The binder covered a largely helical patch on thioredoxin from Candidatus Thioglobus sp., where charged side chains surround an alanine and neighboring tyrosines, together with the adjoining strands and N-terminus. All structures were computed, and each change in binding reflects how a structure prediction model rated that variant's interface, not a measurement.

The target sequence was: MIKKIVKLSSASCSPCKQYEPIFNSFKSELESLGWTIEILDVTEDRGGAYAQKYGVRGVPATLIIEEGKDPVVKMGVVNSVSDLLDS

The starting 90-residue minibinder was: GYLSLREVFNIAVDMLDKIEEQNKDKKSKIYVKINIKYLGKGRYIFNVEIDGKPRVAKSLKDLEKLIRSKAKKGFVHFISLKMENEEDNQ

The predicted pose of the binder on its target:
């Protein structure tokens, strides 16, 4: 059963550099809640495929993908697990 | 009617994600690159590279069968999935 969070970024993205340590500070909490975490660059083919499928037009973005639910796209820097998961 | 190239792409992403999740416990990775080309009249071709070896699938069903056959041997991880359309390439 799919339960995945995908963080989309790129090397030329200044807010992505700000987001990296923030996301990393709560990544383990997400994993403990059962989320699979992928960190992908949108300029690489796999990251581009997720950006294209989920309609992501800018970075940073965080995708929340759960089987049986509508996907959620959070644009920009997300500061906590509750901000990420609280639709 | 026919599935659009975008609909075929979206179905392929969902299929690949599901296969990866079902086989994530396997120790060795099998890397896959897929290029989807629209041939007109609702026909698609999937040019598939599995660990450097070319394969072809002519439907989503054939693509799934091909990928699942490889998933028996390892964790199949797609590293590229792209759409190629004559209109998009012009």
């Amino acid at each position: 059963m799919i339960k995945k969070i995908v963080k989309l970024s790129s090397a030329s993205c200044s807010p992505c550099k700000q987001y990296e340590p923030i996301f990393n500070s709560f990544k383990s909490e997400l994993e403990s809640l059962g989320w699979t975490i992928e960190i992908l660059d949108v300029t690489e083919d796999r990251g581009g495929a997720y950006a294209q499928k989920y309609g992501v037009r800018g970075v940073p973005a965080t995708l929340i993908i759960e089987e049986g639910k509508d996907p959620v796209v959070k644009m920009g820097v997300v500061n906590s697990v509750s901000d990420l998961l609280d639709s | 009617g026919y599935l659009s190239l975008r609909e075929v792409f979206n179905i392929a992403v969902d299929m690949l994600d599901k296969i990866e999740e079902q086989n994530k416990d396997k120790k060795s990775k099998i890397y896959v690159k897929i290029n989807i080309k629209y041939l007109g009249k609702g026909r698609y071709i999937f040019n598939v590279e599995i660990d450097g070896k070319p394969r072809v699938a002519k439907s989503l069903k054939d693509l799934e069968k091909l990928i699942r056959s490889k998933a028996k041997k390892g964790f199949v991880h797609f590293i590229s999935l792209k759409m190629e359309n004559e209109e998009d390439n012009q």

The binder's first helix ran along the target's Gln52, Lys53 and Tyr50 toward Ile2 and Lys4, while its fourth and fifth strands lay beside the target's Asp45 and Arg46. Mutations always refer to the binder. Each design was built on, and compared with, the incumbent, the best design up to that point.

I79V/K82I was computed to be strongly unfavorable, and the model could not place the binder reliably. Loop residue Ile79 had formed a backbone hydrogen bond with the target's Arg46, which valine could in principle retain. Lys82, on the fifth strand, had formed a salt bridge with the target's Asp45, which isoleucine cannot, so the lost charge may have contributed.

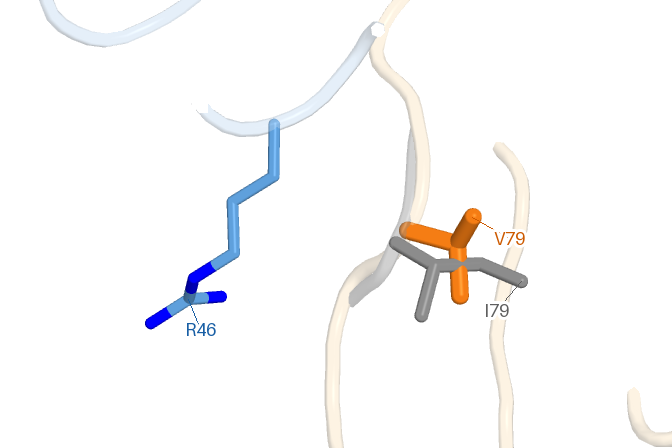
I79V laid onto the earlier pose near the target's Arg46, with the old side chain gray, the new one orange and target residues blue. The close-ups each come from a single predicted structure, whose polar contacts are dashed; the text counts only contacts that most of the models share.

With R6N/K18M/L81V, predicted affinity fell sharply and no dependable pose emerged. On the first helix, Arg6 had hydrogen-bonded to the backbone of the target's Gln52, and Lys18 had paired with its Glu67. Asparagine is much shorter and methionine is uncharged, so both links were probably at risk. Leu81 had only grazed the target's Ala49.

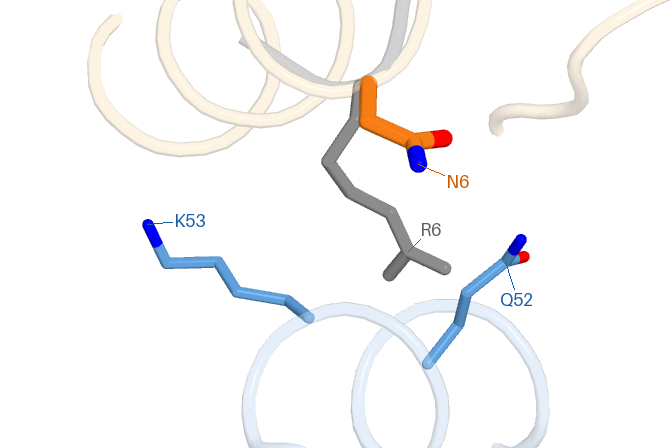
R6N laid onto the earlier pose, with the target's Gln52 and Lys53.

V13F/K82R was predicted to be beneficial and became the incumbent. Val13, midway along the first helix, had reached only the target's Lys53, whereas Phe13 also lay against Ala49, Tyr50 and Tyr54. Arg82 preserved the salt bridge to the target's Asp45. The binder's Asp17 and Phe78 lost contact with Tyr50, while Asp17 and Glu21 gained the target's Ile2 and Met1, respectively. Fuller coverage of a nonpolar hollow by the ring is a plausible explanation, although the mutations were not separated.

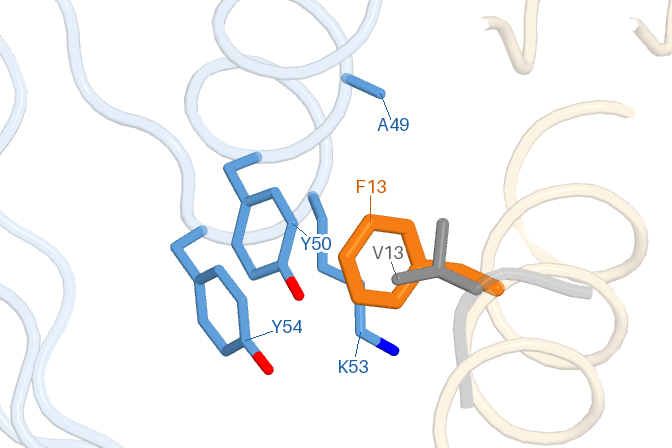
V13F among the target's Ala49, Tyr50, Lys53 and Tyr54.

The N10W/E21M design was far less likely to bind, by the model, and its placement was uncertain. Asn10 had made a backbone hydrogen bond with the target's Lys53, and Glu21, further along the helix, had rested against its Met1 and Ile2. Tryptophan may have been too bulky, or methionine a poor substitute for an acid near the target's N-terminus.

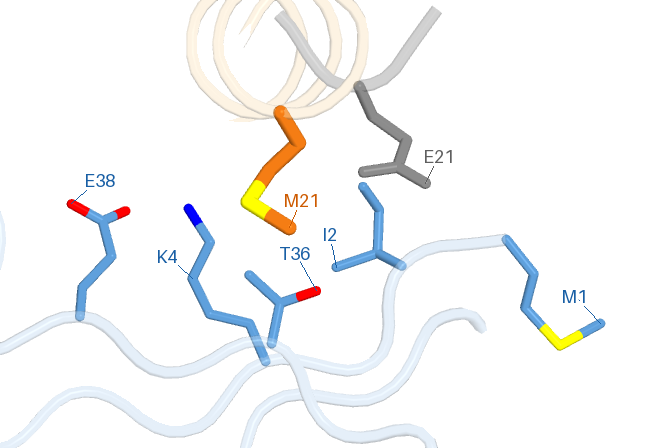
E21M with the target's Met1, Ile2, Lys4, Thr36 and Glu38.

H77D/F78Q, on the fourth strand, was expected to give a much weaker binder. Both original rings had lain against the target's Arg46, and Phe78 had also made a backbone hydrogen bond to it. Asp77 formed a salt bridge with that arginine, but Gln78 scarcely reached it. A new charge pair apparently could not make up for the lost ring contacts and hydrogen bond.

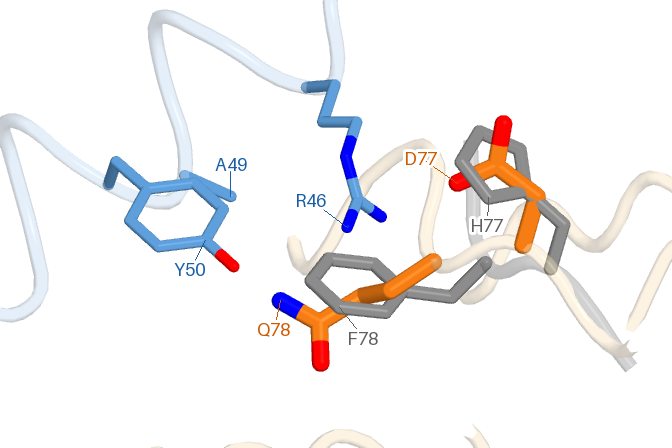
F78Q and H77D beside the target's Arg46, Ala49 and Tyr50.

Predicted affinity dropped steeply with F13Y/D14S, and the pose became unreliable. Tyrosine added a hydroxyl to the ring lying in the target's Ala49–Tyr54 hollow, where it may have lacked room or a partner. Serine removed the charge with which Asp14 had bridged to the target's Lys53. Either could have been responsible.

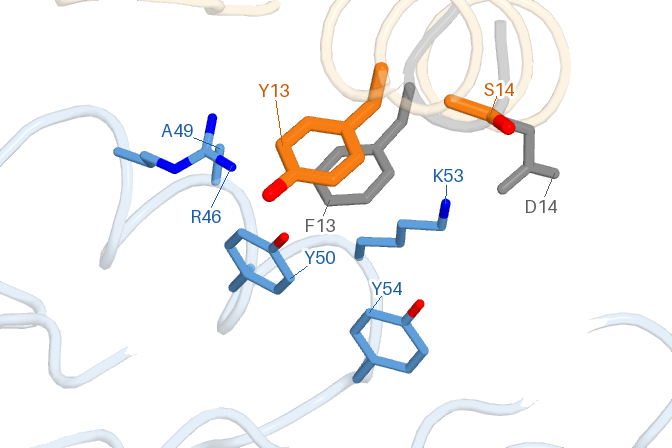
F13Y and D14S near the target's Arg46, Ala49, Tyr50, Lys53 and Tyr54.

R6E/F13M was predicted to be highly deleterious. Glu6 lost the hydrogen bond to the backbone of the target's Gln52, and Met13 kept Ala49, Tyr50 and Lys53 but no longer reached Tyr54. The binder also lost its Asn10 hydrogen bond and the contact of Asp17 with the target's Ile2, despite regaining hydrogen bonds from Asp17 to Tyr50 and from Ser80 to Asp45. A flexible chain may fill the hollow less well than a flat ring.

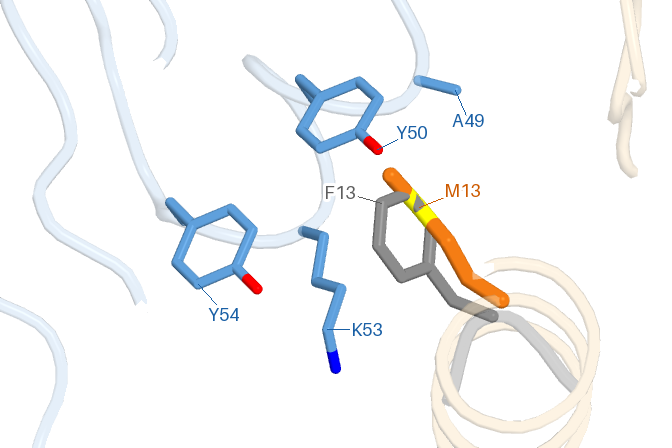
F13M with the target's Ala49, Tyr50, Lys53 and Tyr54.

The model made E20A/E21V much less likely to bind. Glu20, on the first helix, had formed a salt bridge with the target's Arg46 while lying close to its like-charged Glu38. Ala20 made no lasting contact, and Val21 retained the target's Ile2 but lost Met1. Any relief from repulsion seems to have been outweighed by what the shorter side chains gave up.

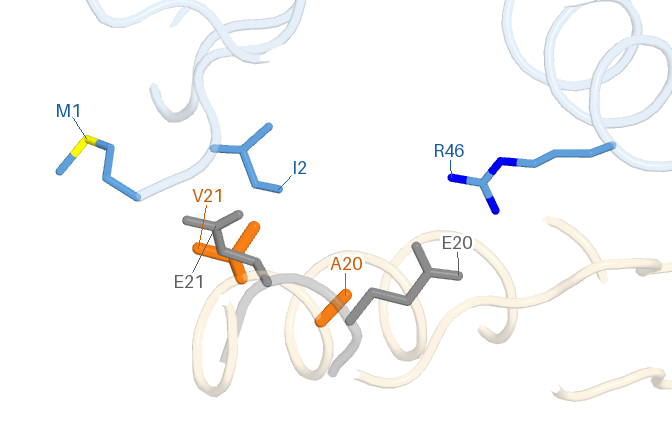
E21V and E20A near the target's Met1, Ile2 and Arg46.

F13D/E20L was computed to be very unfavorable, leaving no trustworthy pose. It replaced the ring in the target's largely nonpolar hollow with a small charged group, and the acid that had paired with the target's Arg46 with a hydrocarbon. Both were probably poor matches for their surroundings.

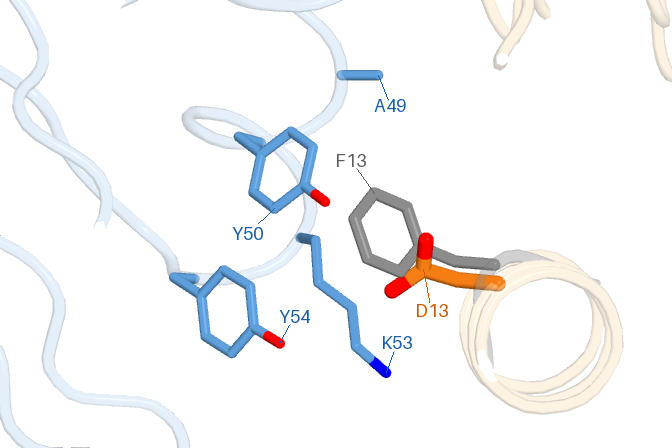
F13D laid onto the earlier pose, with the target's Ala49, Tyr50, Lys53 and Tyr54.

R6E/R82M/M83Q was expected to yield a weaker binder. None of the new residues held a steady contact, whereas Arg6 and Met83 had engaged the target's Gln52 and Arg82 its Asp45. The strand contacts also shifted: the binder's Lys33 took over Asp45, Val76 met Arg46, and backbone bonding to Arg46 passed from Phe78 and Ile79 to His77. These substitutes may have limited the loss.

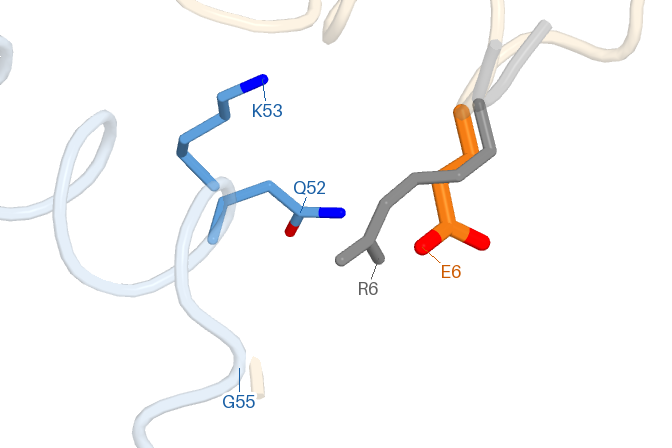
R6E near the target's Gln52, Lys53 and Gly55.

For D14F/E21D, the fall in predicted affinity was large. Phe14 gave up the salt bridge to the target's Lys53 and found no steady contact in its place. Asp21 kept the acidic charge but, being shorter than glutamate, reached the target's Ile2 without Met1. Charge may therefore have mattered at the first position and length at the second.

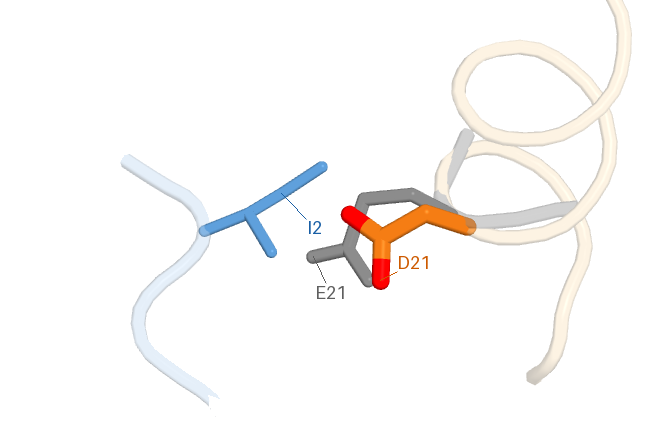
E21D beside the target's Ile2, with the old binder laid onto the new pose.

F13H/L81T was predicted to be deleterious. The smaller, more polar His13 touched the target's Ala49, Tyr50 and Lys53 but missed Tyr54, while Thr81 gained a hydrogen bond to its Gln52. The binder's Asp17 exchanged the target's Ile2 and Lys4 for a hydrogen bond to Tyr50, and Lys33 paired with Asp45. The new polar links apparently did not offset these losses.

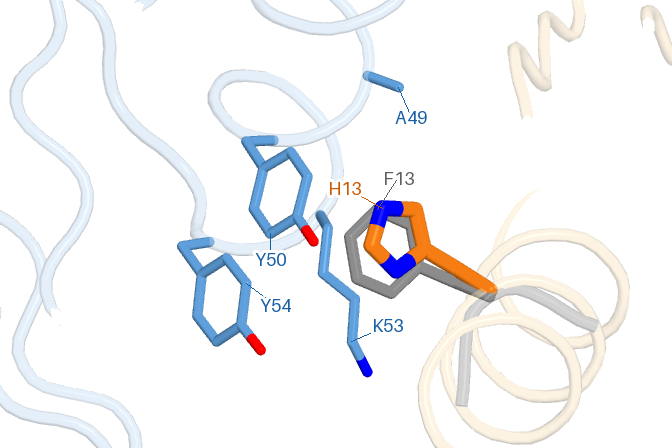
F13H among the target's Ala49, Tyr50, Lys53 and Tyr54.

Predicted affinity rose with I67L/H77F, which was carried forward as the incumbent. The binder's position 67, on its second helix, had no steady target contact before or after. Phe77 lay against the target's Arg46, as histidine had. A larger, less polar ring may suit the arginine's long side chain and flat charged end, though an indirect effect of Leu67 could not be excluded.

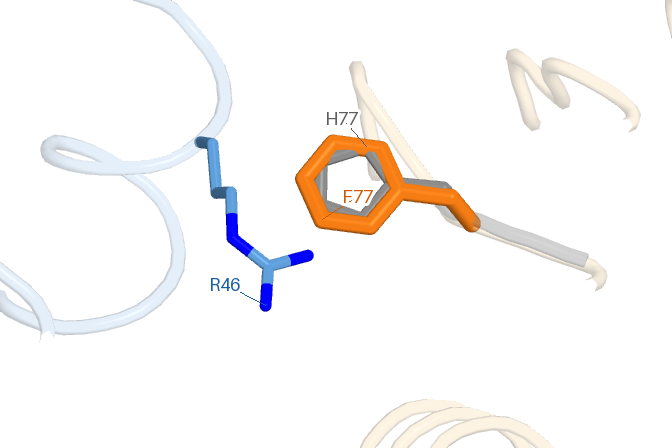
H77F beside the target's Arg46.

F13V/N23I was far less likely to bind, by the model, which could not settle on a pose. Asn23, on the first helix, had made no stable target contact, while valine removed the ring that spanned the target's Ala49–Tyr54 hollow. Lost coverage probably contributed, but the starting design had held a pose with Val13, so this is an incomplete explanation.

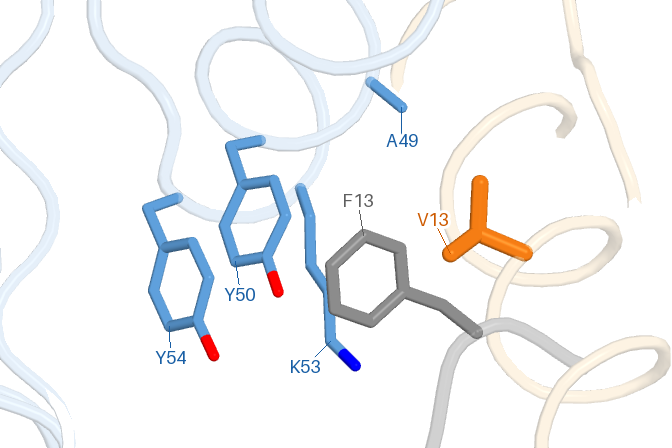
F13V with the target's Ala49, Tyr50, Lys53 and Tyr54.

F13W/E20D was likewise computed to be strongly unfavorable, with no reliable placement. Both mutations preserved chemical class but changed size. Tryptophan may have overfilled the hollow occupied by Phe13, and aspartate may have been too short to maintain the Glu20 salt bridge to the target's Arg46.

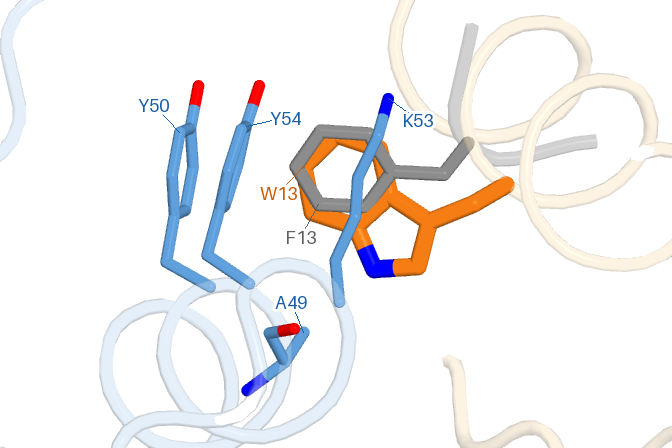
F13W among the target's Ala49, Tyr50, Lys53 and Tyr54.

E20Y/E21R/R82M was expected to produce a far weaker binder, and its pose was uncertain. Tyr20 removed the acid paired with the target's Arg46, while Arg21 put a positive charge beside its Met1 and Ile2, where the nearby Lys4 might repel it. Arg82 by then only brushed the target's Asp45, making the helix mutations the likelier cause.

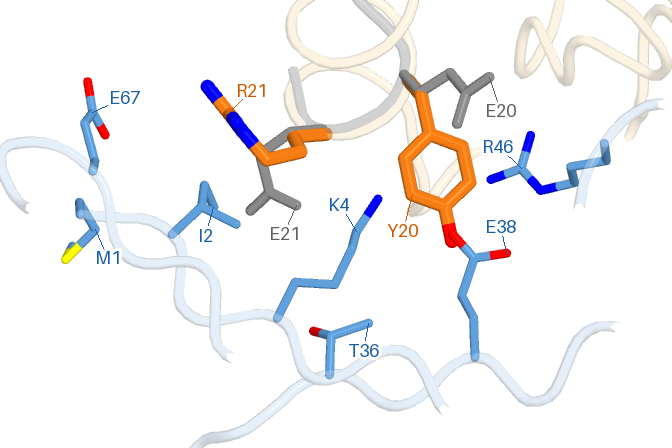
E20Y and E21R near the target's Met1, Ile2, Lys4, Glu38 and Arg46.

With D14Q/E20Y, predicted affinity again fell greatly and the binder could not be confidently positioned. The mutations neutralized the helix acids that had paired with the target's Lys53 and Arg46. Glutamine and tyrosine can form hydrogen bonds, but these probably could not replace the salt bridges.

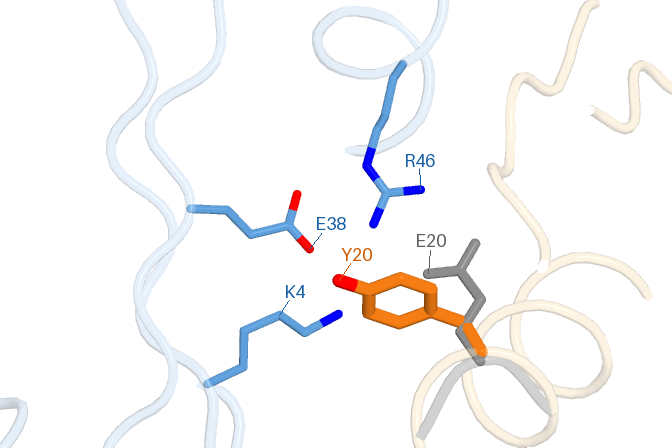
E20Y laid onto the earlier pose, with the target's Lys4, Glu38 and Arg46.

The F9A/S80Q design was less likely to bind, by the model. Phe9, a helical turn from Phe13, had covered the target's Ala49, Gln52 and Lys53, and alanine held none of these contacts. Gln80, on the fifth strand, still rested against the target's Asp45 as serine had, so the missing ring was the more probable cause.

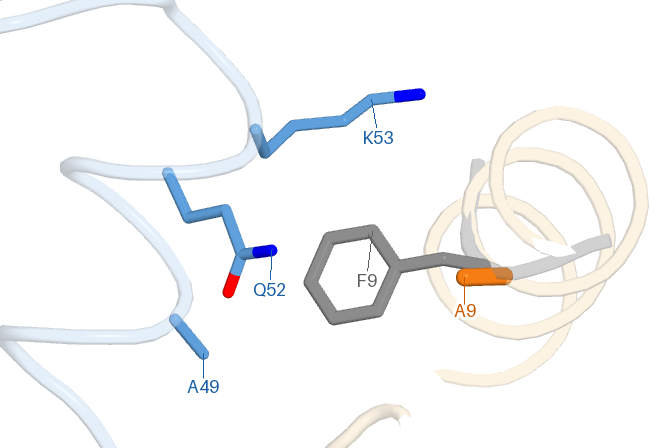
F9A with the target's Ala49, Gln52 and Lys53.

E49L/R55Y/I79E was computed to be favorable and replaced the incumbent. The binder's positions 49 and 55, on its second and third strands, had no persistent target contact in either form. Glu79 kept the backbone hydrogen bond that isoleucine had made with the target's Arg46. The contacts did not explain the gain.

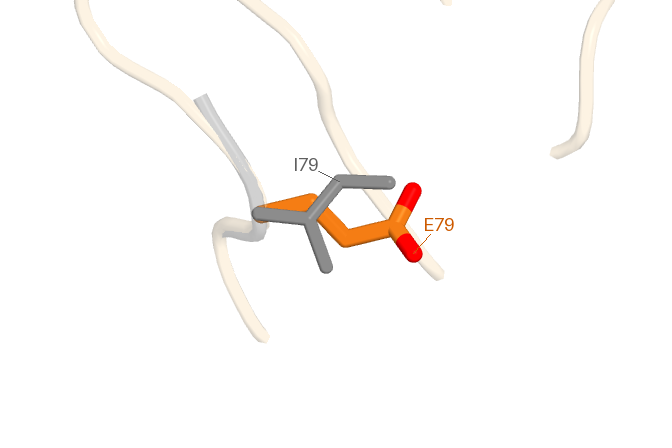
I79E, with no target residue close enough to be drawn.

This design, combining V13F/E49L/R55Y/I67L/H77F/I79E/K82R, was the best overall. Its interface was modelled with confidence, and it was expected to be a much stronger binder than the starting design.

Its sequence was: GYLSLREVFNIAFDMLDKIEEQNKDKKSKIYVKINIKYLGKGRYIFNVLIDGKPYVAKSLKDLEKLLRSKAKKGFVFFESLRMENEEDNQ

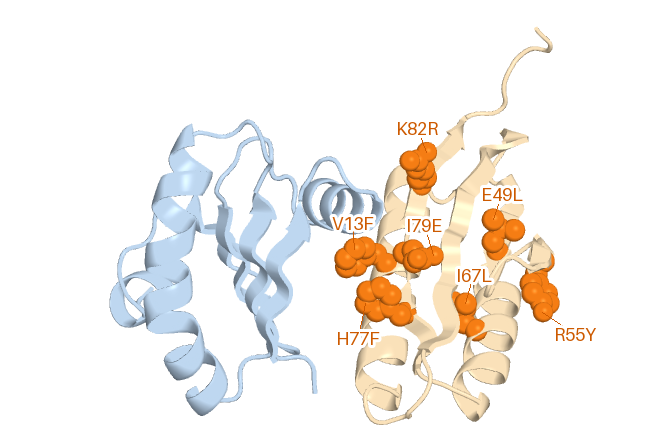
The final complex, with the target pale blue, the binder pale orange and side chains that differ from the start shown as orange spheres.

Although no mutation was tested alone, the predictions favored a helix with phenylalanines at binder positions 9 and 13, covering the target's Ala49, Tyr50, Gln52, Lys53 and Tyr54. Every design that replaced Phe13, whether with a smaller, larger or more polar residue, fared worse. Around these rings they favored complementary charges: the binder's Asp14, Asp17, Lys18 and Glu20 facing the target's Lys53, Lys4, Glu67 and Arg46, respectively, with Glu21 long enough to reach Met1. Along the strands, they favored phenylalanines at positions 77 and 78 against the target's Arg46, backbone hydrogen bonds to it from positions 78 and 79, and Met83 against its Gln52. The changes to avoid, by the model, were neutralizing or shortening the helix acids at positions 14, 20 and 21, and trading the aromatic contacts for small or polar side chains, even when a new hydrogen bond or salt bridge appeared in return.